# Stepwise mutation of a nanobody against an Amycolatopsis protein

The starting design is a 120-residue nanobody (VHH) modelled against a largely helical site on its target, a protein-tyrosine-phosphatase-like N-terminal domain-containing protein from Amycolatopsis.

Target sequence: MSTHPSPRERLEIRSVIQRLTVKFATAHSAGHIQDVVDESYRTFDDARIRDFVPLLTERRARRELAKANS

Starting nanobody: QVQLQESGGGLVQPGGSLRLSCAASGSGVSSYDYGWYRQDPGKGRELVALITDYGSFSYAGSVKGRFTISRDNAKNTVYLEMSSLKPEDTAVYYCNAELLPTPTTSIQFWGQGTQVTVSS

The predicted pose of the binder on its target:
Amino acid sequence: MSTHPSPRERLEIRSVIQRLTVKFATAHSAGHIQDVVDESYRTFDDARIRDFVPLLTERRARRELAKANS
Amino acid sequence: QVQLQESGGGLVQPGGSLRLSCAASGSGVSSYDYGWYRQDPGKGRELVALITDYGSFSYAGSVKGRFTISRDNAKNTVYLEMSSLKPEDTAVYYCNAELLPTPTTSIQFWGQGTQVTVSS
């Protein structure tokens, strides 16, 4: 988990996990989805402007979960 | 190649409203994420609003509640509805299209910008 984000930011990240769990349930375990979201979220630990962090976390995690390994 | 054309800027009084449009053309435009950035002279571009290819959106704190981003994939157009405009919203507004083909790379395209001026 990132350092001390606002309560609203934490709620938004929980919503990201919920949405991606529904979206990717047939391809990934819930635990793996949570791990990917958590890792994506950590990439923004140093961001000073945090308004976009939940959306950017979701974008990054969604791309990782959708990655085609051919 | 993606090309972006902004329109809808202009001069408006404080408290007024404007609707910016960003028409996207080119290959794969529906798969891009779109953002509106704004820039004061001599400063960097500030992300104001972002909408993803799957419909999620977010705003800078300074515009939340006053600006709305949306996209119309049938027209390949992204909108920024601006209301309750303040003098500090004065800036050149740029449309940005971004695609992230790998975890470490992105492809971005920018429009030429449209001026928004809020003054008495």
């Amino acid at each position: 988990m990132s350092t001390h984000p606002s309560p609203r930011e934490r709620l938004e990240i929980r919503s990201v996990i919920q949405r991606l769990t529904v979206k990717f349930a047939t391809a990934h375990s819930a635990g793996h989805i949570q791990d990917v979201v958590d890792e994506s979220y950590r990439t923004f630990d140093d961001a000073r402007i945090r308004d976009f962090v939940p959306l950017l976390t979701e974008r990054r995690a969604r791309r990782e979960l959708a990655k085609a390994n051919s | 190649q993606v090309q972006l054309q902004e329109s809808g800027g202009g001069l408006v009084q404080p408290g007024g409203s404007l609707r910016l449009s960003c028409a996207a053309s080119g290959s794969g435009v529906s798969s891009y994420d779109y953002g509106w950035y704004r820039q004061d002279p001599g400063k960097g571009r500030e992300l104001v609003a972002l909408i993803t290819d799957y419909g999620s959106f977010s705003y800078a704190g300074s515009v939340k509640g006053r600006f709305t981003i949306s996209r119309d994939n049938a027209k390949n157009t992204v909108y920024l509805e601006m209301s309750s405009l303040k003098p500090e919203d004065t800036a050149v507004y740029y449309c940005n299209a971004e695609l992230l083909p790998t975890p470490t790379t992105s492809i971005q395209f920018w429009g030429q910008g449209t001026q928004v001026t809020v003054s008495s």

Numbering is sequential along each chain. Binder residues L47, L50, T52, S58 and A60, from the framework and CDR2, cover a hydrophobic patch formed by target F52 and L55. Binder S58 and G61 hydrogen-bond to target D51, while binder Y54 rests on target E58 and R62. Binder D33 (CDR1) and E98 (CDR3) form salt bridges with target R59, and CDR3 continues past target R63.

All structures and effects come from comparing computed models, not from measurement. Each step mutates the baseline, the best design so far, and only improvements are carried forward.

## 1. Position 54

With Y to K at position 54, the binder is predicted to be far looser than the baseline. The CDR2 tyrosine lies against target E58 and R62 and hydrogen-bonds to the backbone of target R59. The variant has no reliable pose, plausibly because lysine removes a flat packing surface and brings positive charge near two arginines.

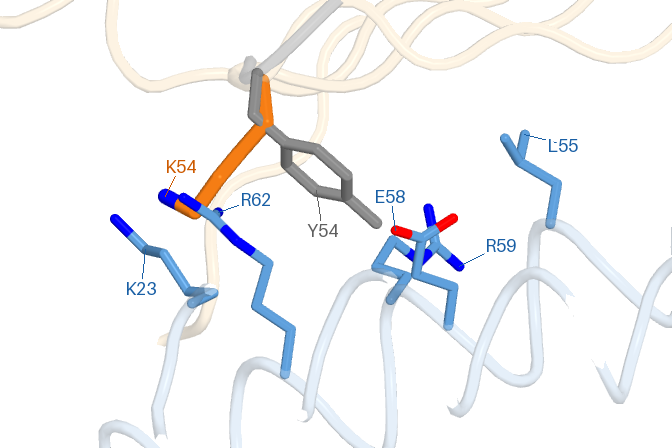
Y to K at binder position 54, overlaid on the earlier pose, with the old side chain gray, the new one orange and target residues including E58, R59 and R62 blue. In every panel, a dashed line is a polar contact in that particular model; the discussion ignores those that don't recur across predictions.

## 2. Positions 59 and 100

For Y to K at position 59 with L to F at position 100, the computed effect on binding is strongly unfavorable. Binder Y59 only grazes target D51 and F52, whereas binder L100 sits against target R59 and R63. The variant cannot be placed confidently, and the added charge and the bulkier ring cannot be judged separately.

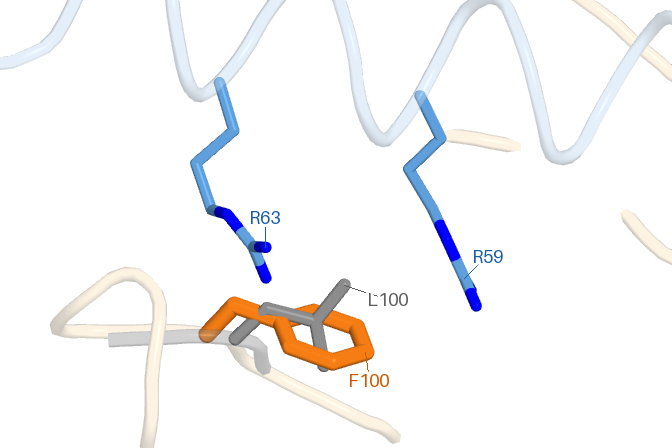
L to F at binder position 100, overlaid on the earlier pose, with target R59 and R63.

## 3. Position 54

Y to N at position 54 makes the modelled nanobody bind much worse. Asparagine can hydrogen-bond, but is probably too short to replace the ring's packing on target E58 and R62. No dependable pose emerges.

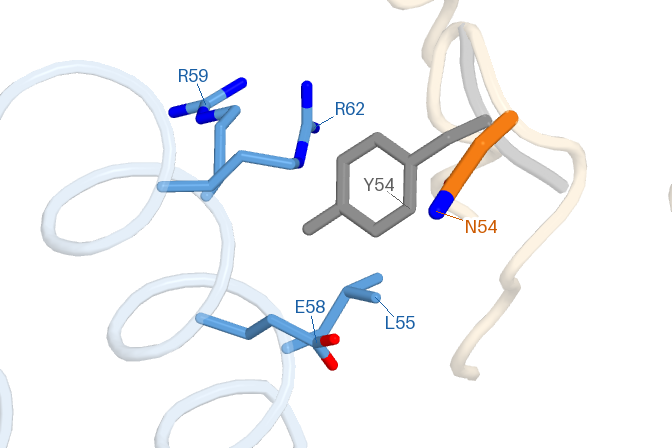
N in place of binder Y54, with target E58, R59 and R62.

## 4. Position 56

With S to N at position 56, predicted binding is down. This CDR2 serine only brushes target L55 and E58, yet the variant's placement becomes uncertain. Such light contacts do not explain the loss.

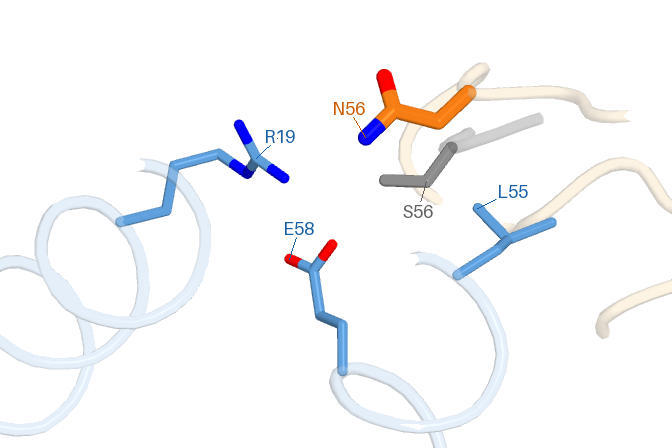
S to N at binder position 56, with target L55 and E58.

## 5. Position 58

S to F at position 58 is predicted to be highly unfavorable for binding. The CDR2 serine hydrogen-bonds to the backbone of target D51 while fitting against target F52 and L55. Phenylalanine might seem suited to that patch, but it lacks the hydroxyl and may not fit. The pose is unresolved.

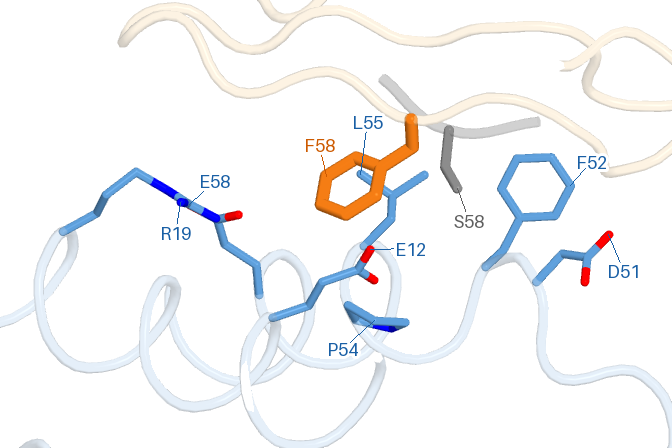
S to F at binder position 58, with target D51, F52 and L55.

## 6. Positions 54 and 57

If Y to T at position 54 and F to L at position 57 are introduced, binding is expected to weaken greatly. No convincing pose remains. Binder F57 makes only marginal contact with target L55, so losing the ring at binder position 54 is the likelier cause, although the pair does not isolate it.

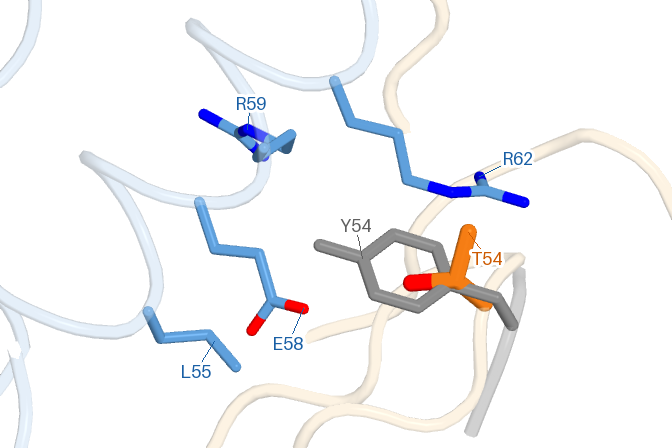
Y to T at binder position 54, overlaid on the earlier pose, with target E58, R59 and R62.

## 7. Positions 98 and 103

Combining E to Q at position 98 with P to A at position 103 gives a likely looser binder in the model. Glutamine lacks the charge that binder E98 pairs with target R59. Alanine may loosen CDR3 where binder P103 makes a backbone hydrogen bond to target R63. The pose is uncertain, and either mutation could contribute.

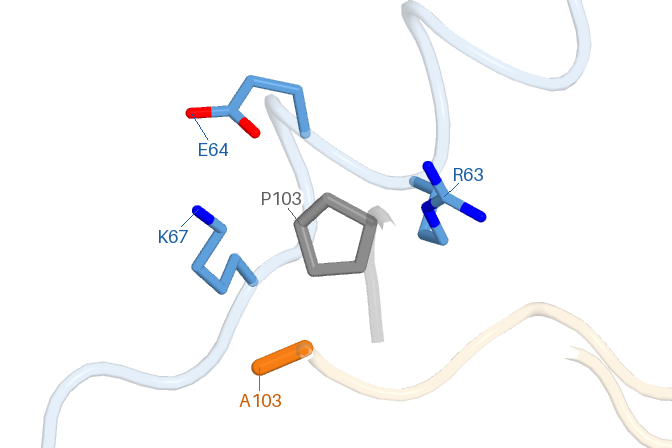
P to A at binder position 103, overlaid on the earlier pose, with target R63, E64 and K67.

## 8. Positions 58 and 59

For S to D at position 58 with Y to L at position 59, the predicted effect is sharply unfavorable. Aspartate would put negative charge beside target D51 and the hydrophobic patch, while leucine replaces a tyrosine at the interface's edge. The variant lacks a trustworthy pose, and neither mutation can be singled out.

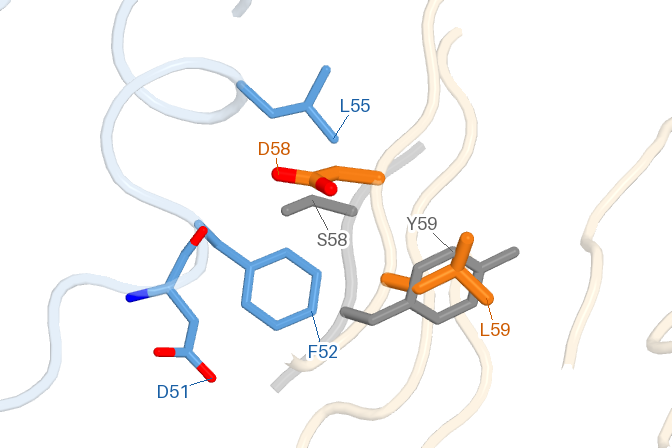
S to D at binder position 58 and Y to L at position 59, with target D51, F52 and L55.

## 9. Position 98

E to L at position 98 makes the nanobody bind far worse in the model. Leucine cannot form the glutamate's salt bridge with target R59, and the complex has no settled pose. This suggests that the pairing matters even with binder D33 available to the same arginine.

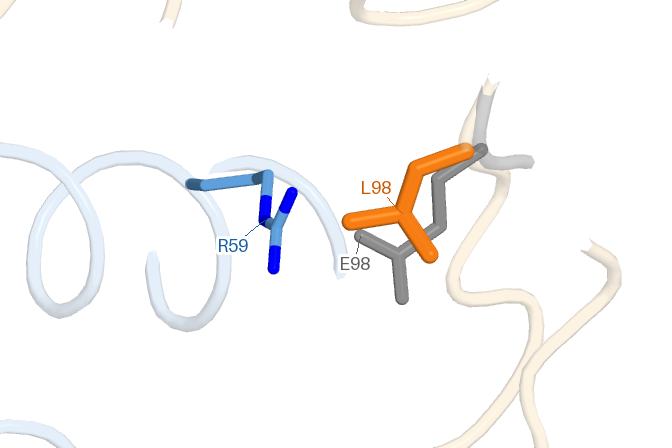
E to L at binder position 98, overlaid on the earlier pose, with target R59.

## 10. Position 58

With S to V at position 58, computed binding is down steeply, and no reliable pose is found. Valine is only modestly larger than serine, but it is branched and cannot offer a side-chain hydrogen bond to target D51. Both size and polarity may matter here.

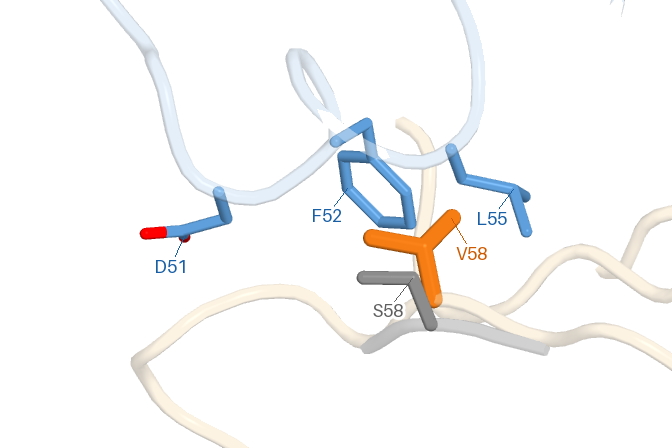
S to V at binder position 58, overlaid on the earlier pose, with target D51, F52 and L55.

## 11. Position 103

P to L at position 103 is predicted to be roughly neutral for binding. The backbone hydrogen bond to target R63 gives way to light contacts with target R60, R63, E64 and K67. That bond appears dispensable in this design, and the proline stays in the baseline.

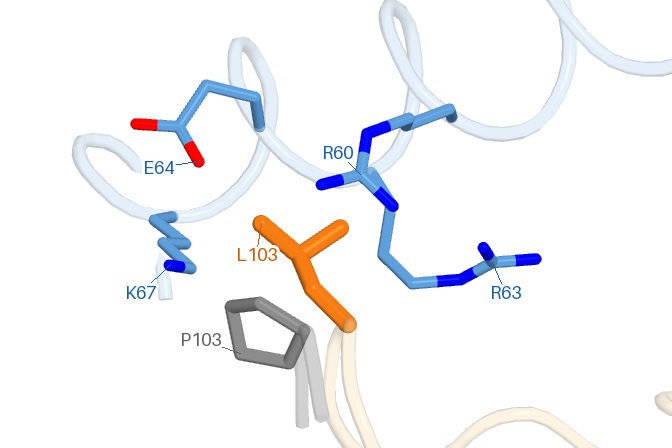
P to L at binder position 103, with target R60, R63, E64 and K67.

## 12. Position 104

If T to D at position 104 is introduced, binding is expected to improve. The CDR3 threonine has no consistent target contact, whereas aspartate forms a salt bridge with target R60, the probable source of the gain. Elsewhere, binder Y54 loses its hydrogen bond to target R59, and binder K64 moves away from the like-charged target R8. This variant becomes the baseline.

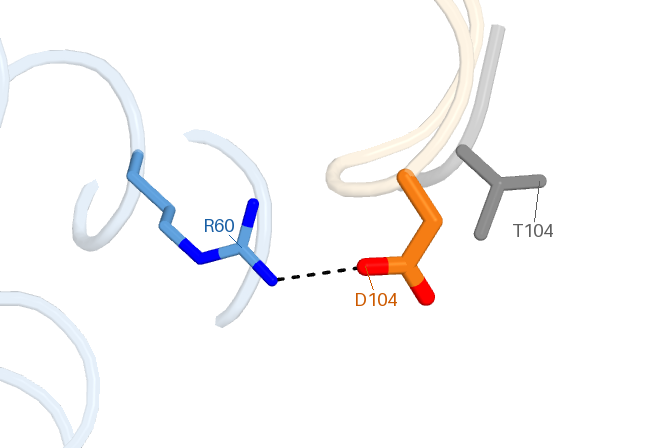
T to D at binder position 104, with target R60.

## 13. Position 54

With Y to W at position 54, the binder is predicted to be tighter than the baseline. The tyrosine by now packs only against target R62, while tryptophan spans target E58, R59 and R62. Its broader ring system plausibly covers more of these long side chains. The mutation is carried forward alongside D104.

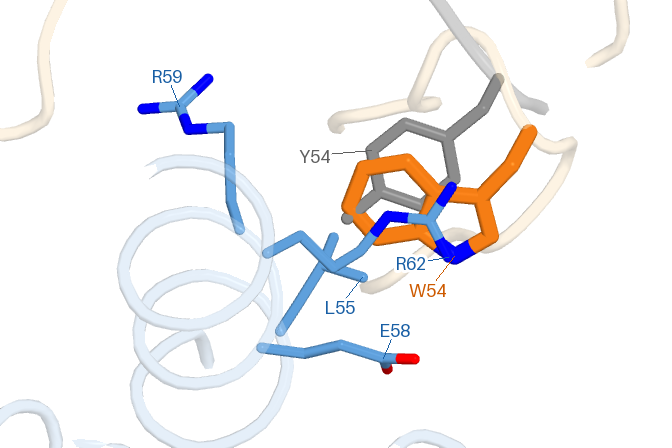
Y to W at binder position 54, with target E58, R59 and R62.

## 14. Position 103

For P to Y at position 103, the computed effect on binding is unfavorable. In this baseline the proline rests on target R60 and makes a backbone hydrogen bond to it. Tyrosine instead packs against target R63, E64 and K67. Leucine was tolerated before binder D104 engaged target R60, so the loss may reflect either tyrosine's bulk or the loop's new arrangement.

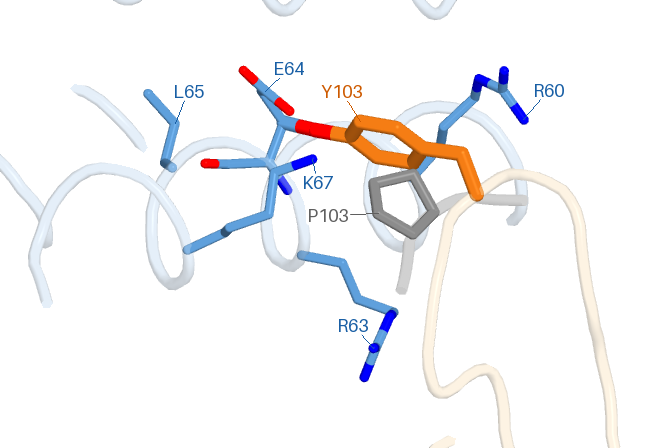
P to Y at binder position 103, with target R60, R63, E64 and K67.

## 15. Position 54

W to N at position 54 makes the modelled nanobody bind much worse. As in step 3, asparagine leaves the pose undetermined, probably because it cannot cover target E58, R59 and R62.

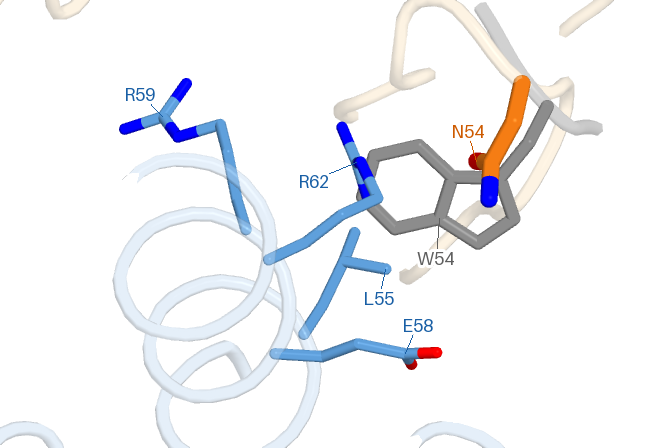
W to N at binder position 54, with target E58, R59 and R62.

## 16. Position 54

With W to F at position 54, predicted binding is down by a wide margin. Phenylalanine packs against the same target residues, E58, R59 and R62, so the contacts alone do not explain the drop. Tryptophan's greater area or polar ring nitrogen may matter.

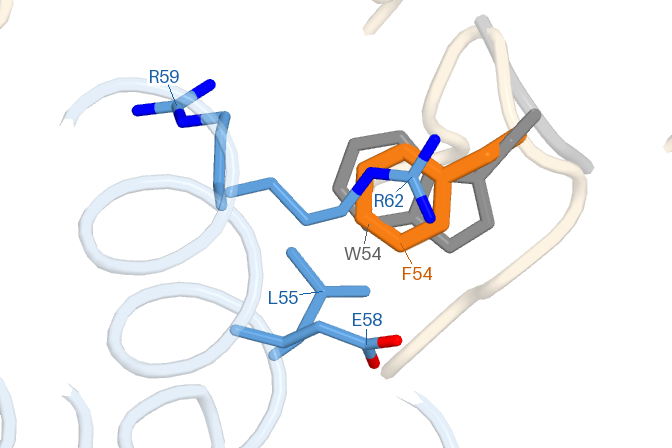
W to F at binder position 54, with target E58, R59 and R62.

## 17. Position 58

S to Y at position 58 is computed to be very unfavorable for binding, and the variant has no credible pose. Tyrosine retains a hydroxyl, but at the far end of a ring. It probably cannot reproduce serine's bond to target D51 or its close fit against target F52 and L55.

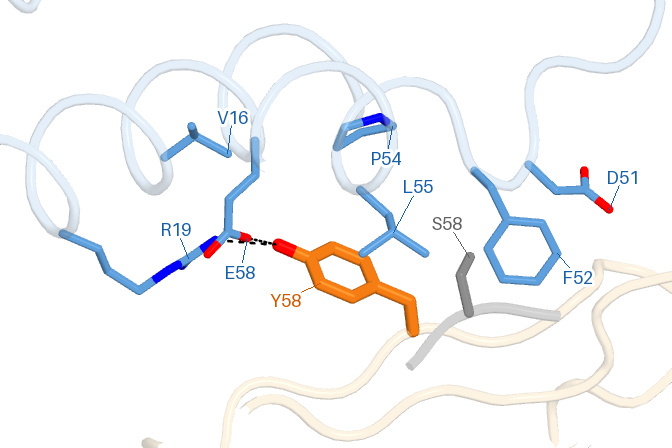
S to Y at binder position 58, with target D51, F52 and L55.

## 18. Positions 33 and 100

If D to W at position 33 and L to T at position 100 are introduced, binding is expected to weaken severely. Binder D33 forms a salt bridge with target R59, while binder L100 packs on that arginine and bonds through its backbone to target R63. The pair removes both charge and hydrophobic surface around target R59. The pose becomes unreliable, and each mutation's share is unknown.

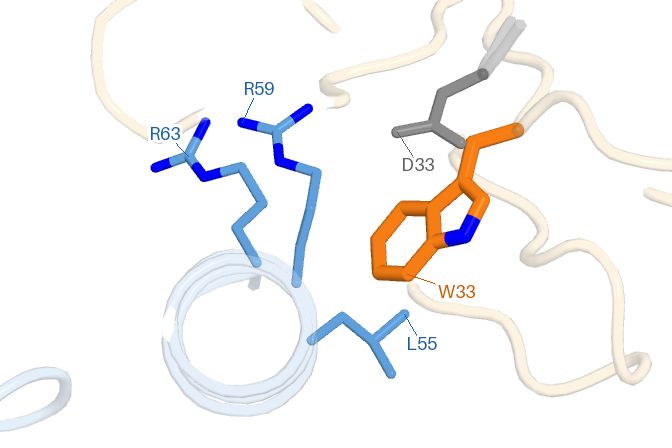
D to W at binder position 33, with target L55, R59 and R63.

## 19. Positions 50 and 99

Combining L to I at position 50 with L to R at position 99 gives a likely tighter binder in the model. In CDR2, isoleucine packs on target F52 and L55 just as leucine does. CDR3 position 99 has no consistent target contact before or after. The contacts do not explain the gain, and neither mutation can be credited alone. Both are kept.

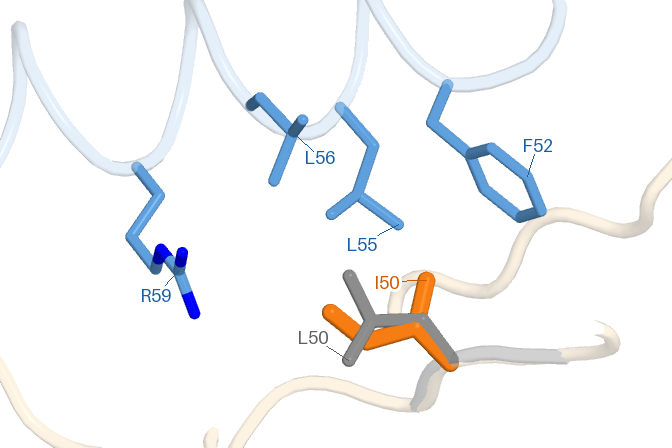
L to I at binder position 50, with target F52, L55, L56 and R59.

## The resulting design

The best design carries I50, W54, R99 and D104. It has a confidently modelled interface and is predicted to bind far better than the starting nanobody.

Final nanobody: QVQLQESGGGLVQPGGSLRLSCAASGSGVSSYDYGWYRQDPGKGRELVAIITDWGSFSYAGSVKGRFTISRDNAKNTVYLEMSSLKPEDTAVYYCNAERLPTPDTSIQFWGQGTQVTVSS

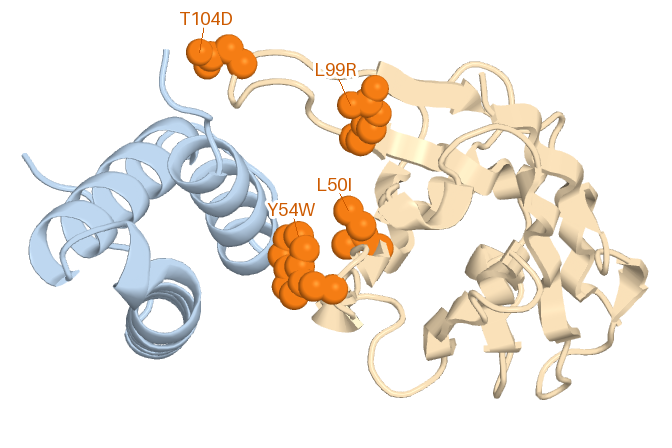
The final complex, with the target pale blue, the binder pale orange and side chains that differ from the start as orange spheres.

## What the predictions favor

The predictions favor acidic partners for the target's arginines: binder D33 and E98 for target R59, and binder D104 for target R60. Single mutations support the roles of E98 and D104, whereas D33 is changed only in a pair. At binder position 54, tryptophan is preferred across target E58, R59 and R62. Lysine, asparagine and even phenylalanine fare poorly against their baselines.

Over target F52 and L55, the favored design keeps aliphatic side chains at binder positions 47, 50 and 60, with threonine at 52. Binder position 58 appears to need serine's small size and hydroxyl beside target D51, so branched or aromatic replacements are best avoided.

In CDR3, binder L100, P101 and P103 supply backbone hydrogen bonds to target R63 and R60, with L100 and P103 also packing along the helix. The models disfavor tyrosine at binder position 103 and asparagine at 56, the latter showing that even a light contact may not be free to change.